# Fitting a minibinder to a DNA-entry nuclease

An isoleucine sits on a helix of this Actinomycetes DNA-entry nuclease, offering a greasy patch among lysine and arginine side chains. Nearby loops and strands add two tyrosines to the site, which was the target for an 89-residue minibinder.

Target sequence: MGLSKTRYPAVRRHWEAAIANGWPRVLTVHRAGAERRRSMLLAGMPTRPGMDRDEYPMAMARTSVKADVAYVDSGQNRGAGSVQGIKLRRYCSGQRFKIVWY

Starting binder: GRLLVRMRISASDVPKIRNSLKRDVEELLGVPAKVRIEKRGERAVVDVELDLKPLMRRYDEETLKNIGDVVADLVEGKGVNVEMSARFL

A model of the two together, with the target as the first chain:
């Protein structure tokens, strides 16, 4: 799954740092329970103006509540999230993908 | 209603998108697209028009607000730097 490195540099910075720290680059789609996993992970973390609490791996691509979380510019995060949603729409649970920056 | 995604690119990059952009947008979004490309000296204006009705049937409001970003991201994936604006017609 490809994402623009020039449009989403803050998202790229977060995800590549997470991968460098041991989080997987190849992810598996797991849609059941994704909203609950995100809610549980973020429950104790305050929101910040202009920022979103970005997760890696994303909630629909992990089985655990645990993920790497960082504050990321909301405009970049929501743009990247929309690209991801559209590109992954054809993927079923159990299918694998990886992030490619271009 | 319609959505116009206007992209400003280098004229030298037009060959990278000219023959594939309509198909690639339609495959990515699952809706028909109209594409117009106009060279203006060293720059080019690329317009992608999308009917809102098919888009609204497939995508929620938050995603609709970011369709311009999605189209620009597709073009940037072809090695093209893009200045994008989007507006509802």

Every structure and outcome here came from computer prediction, not from an experiment.

At the start, binder L28, L29, Y59, T63 and V70 surrounded that isoleucine, target I86. The binder's fourth helix also carried polar side chains toward target S4, R7, S82, K87 and Y102. Each mutant was built on, and compared with, the best binder so far, called the working design. All substitutions were in the binder.

## G30D and G77P

Binder G30, in a loop, had no steady contact, while G77 in helix 4 grazed target Y102. Together, G30D and G77P were predicted to benefit binding, and this mutant became the working design.

D30 formed a salt bridge with target R89, and P77 packed against target Y102. Binder L28, E62 and D69 also gained contacts, while a few others disappeared. Either the charge pair or proline's nonpolar ring could have helped.

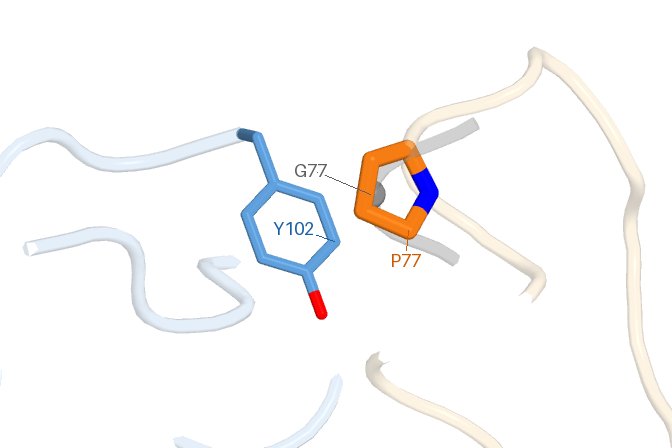
G77P beside target Y102, with the old side chain in gray, the new one in orange and the target in blue. Here and below, any dashes link polar atoms that lie close in one sampled model; the description keeps to bonds found in a majority of the models.

## E27I and D73N

Binder E27, in helix 2, brushed target R89. D73, in helix 4, made salt bridges with target R7 and K87 and contacted V83 and Y102. With E27I and D73N present, the predicted hold loosened, and both were dropped.

I27 made a backbone hydrogen bond to target R90. N73 kept the V83 and Y102 contacts but, being neutral, lost both salt bridges. That was a plausible cost, though the substitutions were not separated.

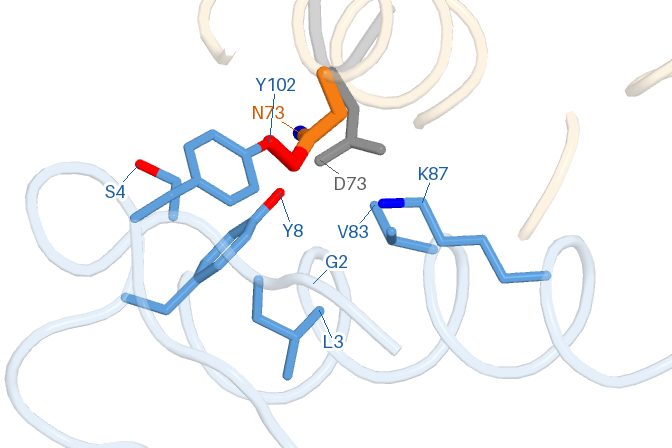
D73N with target residues including V83, K87 and Y102.

## I67L

Binder I67, in helix 4, lay at the fringe of target I86. In the I67L mutant, modelled binding was weaker, so isoleucine stayed.

Leucine was just as peripheral, and binder N66 even gained a hydrogen bond to the target's R78 backbone. The contacts did not explain the decline.

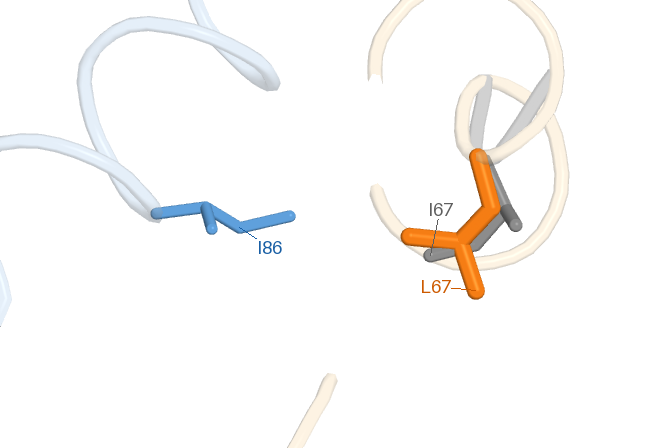
I67L near target I86.

## E76M

Binder E76, in helix 4, paired its charge with target R7 and packed against Y102. Under E76M, predicted binding was worse, and the substitution was discarded.

Methionine preserved the packing but could not form the salt bridge, suggesting that nonpolar contact alone was not enough here.

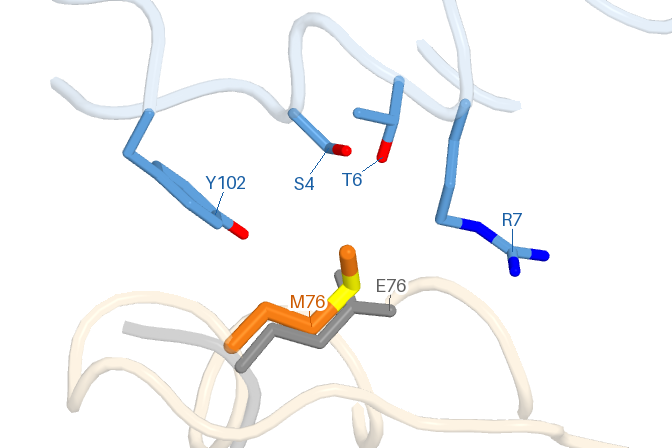
E76M with target S4, T6, R7 and Y102.

## E76N

E76N replaced the same glutamate, the partner of target R7 and Y102, with a shorter amide. Relative to the working design, it seemed to disfavor the modelled complex, so glutamate remained.

N76 hardly reached target S4, R7 or Y102, and several other contacts rearranged. Both neutral replacements had lost the R7 salt bridge, their likely shared weakness.

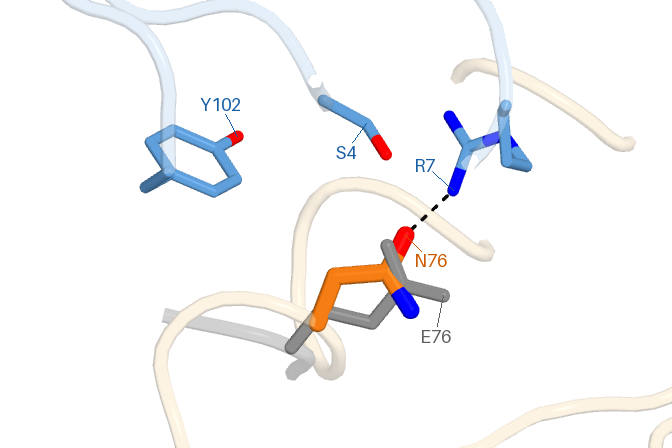
E76N with target S4, R7 and Y102.

## L29K and E76K

L29K altered a helix 2 leucine resting on target I86, and E76K reversed the charge facing target R7. The predicted outcome was a steep decline, and neither was kept.

The mutant could not be placed reliably on the target. Lysine beside a hydrophobic patch and lysine facing arginine were both plausible liabilities.

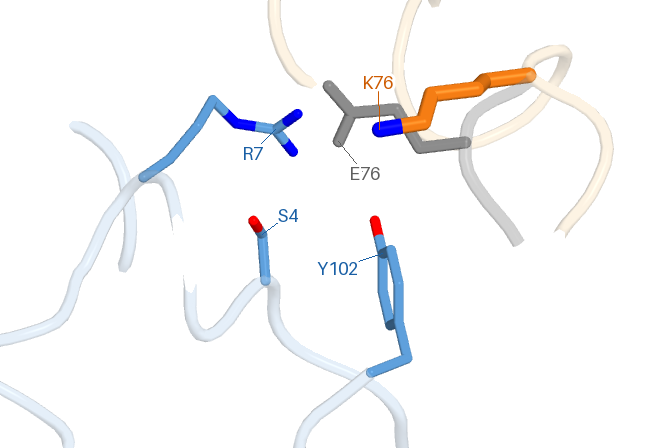
E76K overlaid on the earlier design's pose, with target S4, R7 and Y102.

## L28E

Binder L28, in helix 2, packed against target I86 and made a backbone hydrogen bond to R89. L28E was predicted to be very harmful to binding and was rejected.

The backbone bond survived, but the I86 packing vanished, the binder shifted, and its N66 lost contact with target G79. Despite the positive charges nearby, this position appeared to need a hydrophobic side chain.

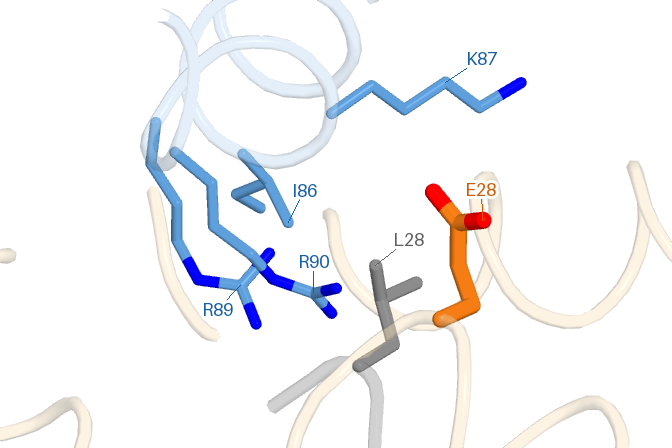
L28E with target I86, K87, R89 and R90.

## L28N and P77E

L28N again replaced the leucine on target I86, while P77E replaced the proline on target Y102. With both present, the computed grip slackened, and the working design stood.

N28 only skimmed the target. E77 kept the Y102 packing and added a salt bridge to target K87 and a hydrogen bond to the G2 backbone. Those gains may have been outweighed by losing the leucine, consistent with L28E.

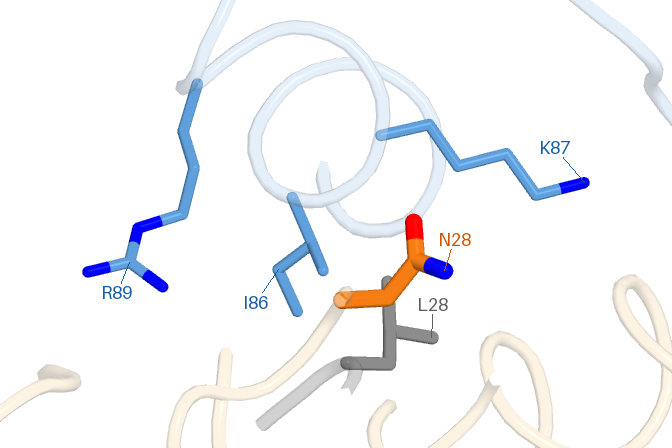
L28N with target I86, K87 and R89.

## E62Y and I67V

In binder helix 4, E62 lay against target R78, and I67 grazed target I86. In the mutant with E62Y and I67V, predicted binding was far weaker, so both were abandoned.

No dependable binding arrangement emerged. Losing an acid beside arginine or trimming the binder's own packing might have been responsible.

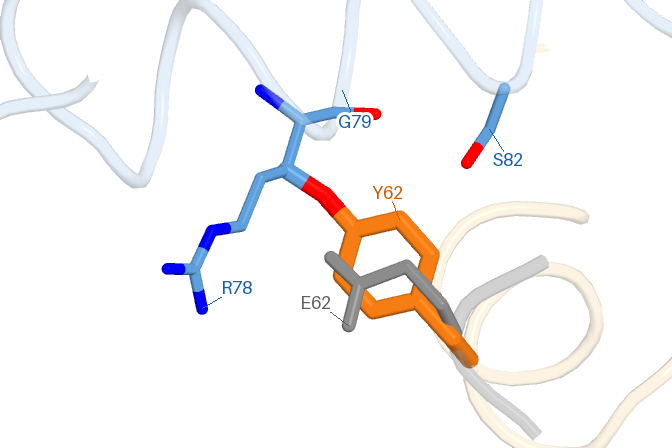
E62Y with target R78, G79 and S82.

## E27K

Binder E27 made only glancing contact with target R89. Under E27K, predicted binding was better, and this mutant became the working design.

K27 remained at the margin, near target R89 and R90. Neither the contacts nor simple charge pairing explained the gain, since the lysine's target neighbors were also positive.

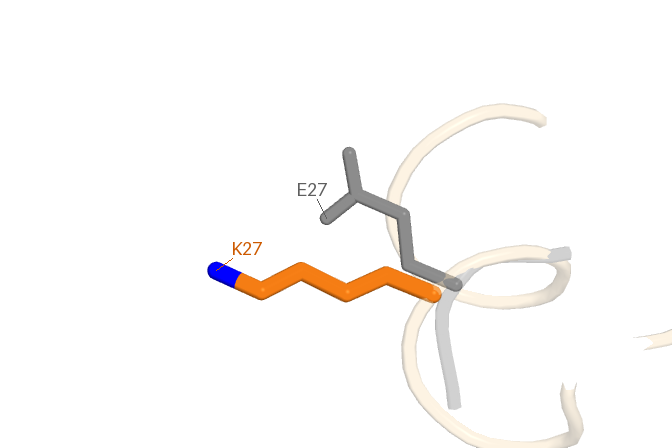
E27K, with no target residue close enough to be drawn.

## N66Y and D73M

Binder N66, in helix 4, packed on target G79 and S82 and hydrogen-bonded to the serine. D73 bridged target R7 and K87. Relative to the working design, N66Y with D73M seemed to strongly disfavor the modelled complex, and the pair was dropped.

Y66 additionally reached target R78, and M73 spread onto target L3, S4 and Y8. However, the S82 hydrogen bond and both salt bridges were gone. Broader packing apparently could not replace specific polar partners.

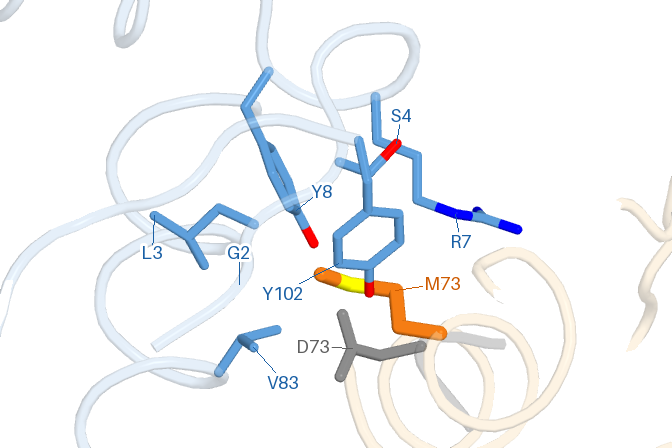
D73M with target residues including L3, S4, Y8, V83 and Y102.

## T63I and V70N

T63I and V70N changed two helix 4 residues that touched target I86, with V70 also covering target V83. The result was a sharp fall in predicted binding, and neither was retained.

The model found no convincing complex. Burying an amide against two hydrophobic residues could have been costly, though T63I may also have contributed.

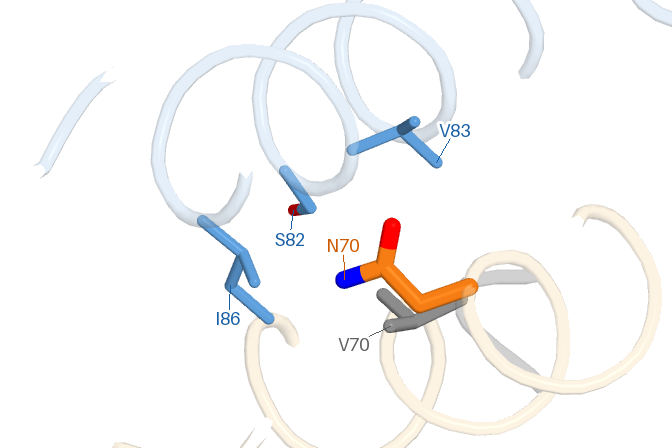
V70N overlaid on the earlier design's pose, with target S82, V83 and I86.

## T63S and E76I

Binder T63 rested against target I86, and E76 formed its salt bridge with target R7. T63S with E76I was predicted to do severe harm to binding, so the working design stayed.

The binder's placement became uncertain. Serine lacked threonine's methyl group for packing, and isoleucine could not pair with arginine, so either might have mattered.

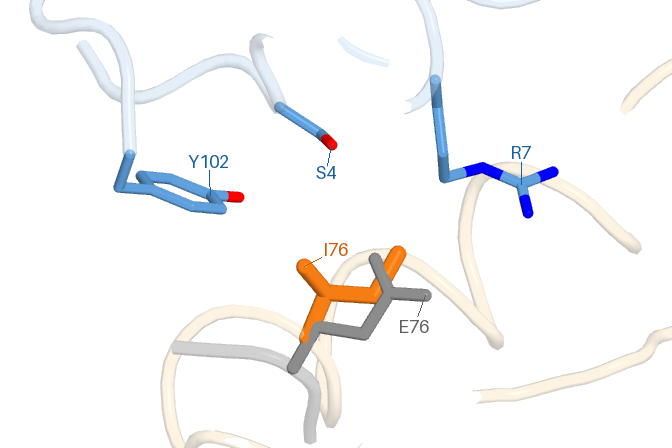
E76I with target S4, R7 and Y102.

## D73W and P77Y

Binder D73 and P77 both touched target Y102, with D73 also supplying two salt bridges. With D73W and P77Y in place, the predicted hold loosened greatly, and both were discarded.

No trustworthy bound structure resulted. Two large aromatics may have crowded this corner while removing a useful charge.

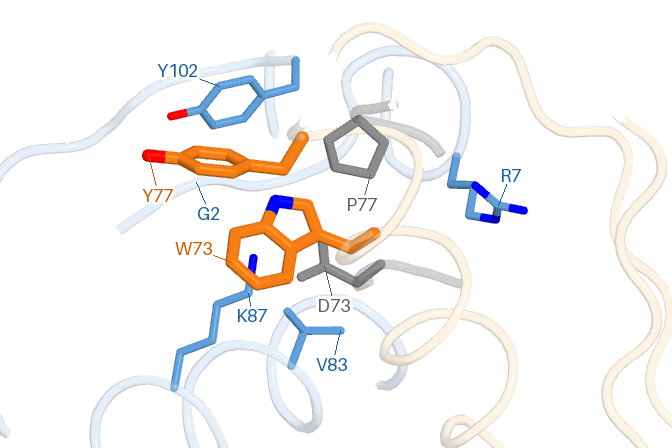
D73W and P77Y with target G2, R7, V83, K87 and Y102.

## K27E and D69W

Binder K27 brushed target R89 and R90, while D69, in helix 4, hydrogen-bonded to target Y8 and, through backbone, R7. In the mutant with K27E and D69W, modelled binding was much weaker, and neither was carried forward.

E27 stayed peripheral, and W69 packed on target R7 without either hydrogen bond. Undoing E27K probably cost something, so tryptophan could not take all the blame.

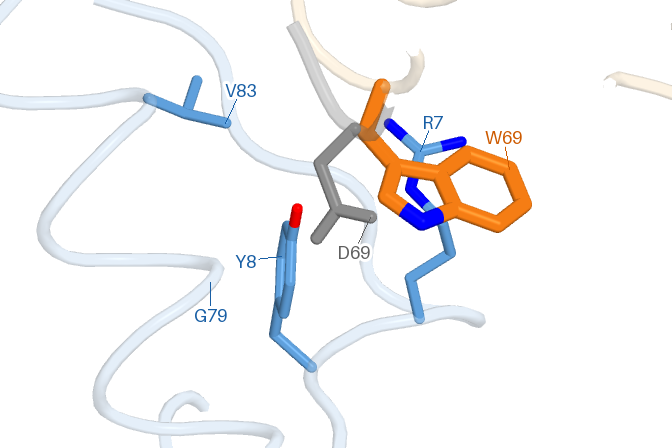
D69W with target R7, Y8, G79 and V83.

## P54E and Y59I

Binder P54, in helix 3, had no lasting target contact, and Y59, in the following loop, packed on target I86. Under P54E and Y59I, predicted binding improved, making this the working design.

E54 remained off the interface, and I59 only grazed target I86 and R89. Binder L29 lost its I86 packing, and D73 lost its salt bridge to target R7. The contacts did not account for the gain, though replacing proline might have steadied the helix.

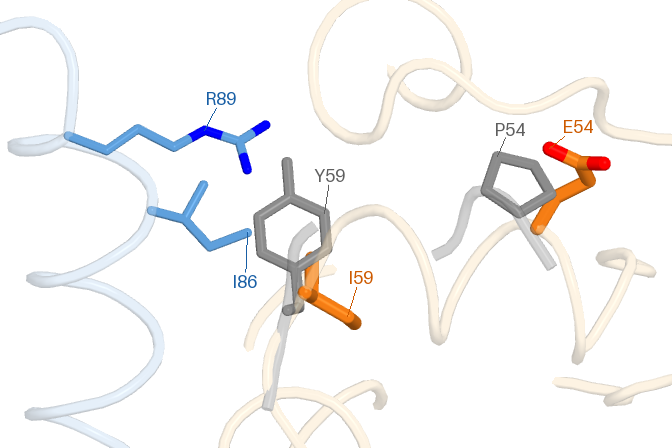
Y59I and P54E with target I86 and R89.

## What this target wants

The best design carried E27K, G30D, P54E, Y59I and G77P. It had a confidently modelled interface and was predicted to bind far better than the start.

Final binder: GRLLVRMRISASDVPKIRNSLKRDVEKLLDVPAKVRIEKRGERAVVDVELDLKELMRRIDEETLKNIGDVVADLVEPKGVNVEMSARFL

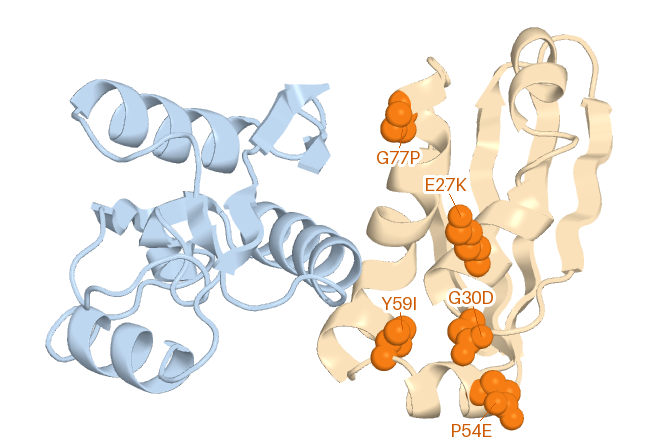
The final complex, with the target in pale blue, the binder in pale orange and side chains that differ from the start as orange spheres.

The predictions favored covering target I86 with binder L28 and compact side chains such as T63 and V70. Around that patch, they favored acids at binder positions 73 and 76, facing target K87 and R7. Modest polar side chains at binder 66 and 69 hydrogen-bonded to target S82 and Y8, while binder E62 and P77 packed on target R78 and Y102.

Single substitutions gave the clearest support to leucine at 28 and glutamate at 76, along with unexplained preferences for lysine at 27 and isoleucine at 67. The rest depended on paired changes. Overall, the predictions argued against replacing the hydrophobic cover on target I86 with polar groups, removing the acids that face the target's positive charges, or crowding helix 4 with large aromatics.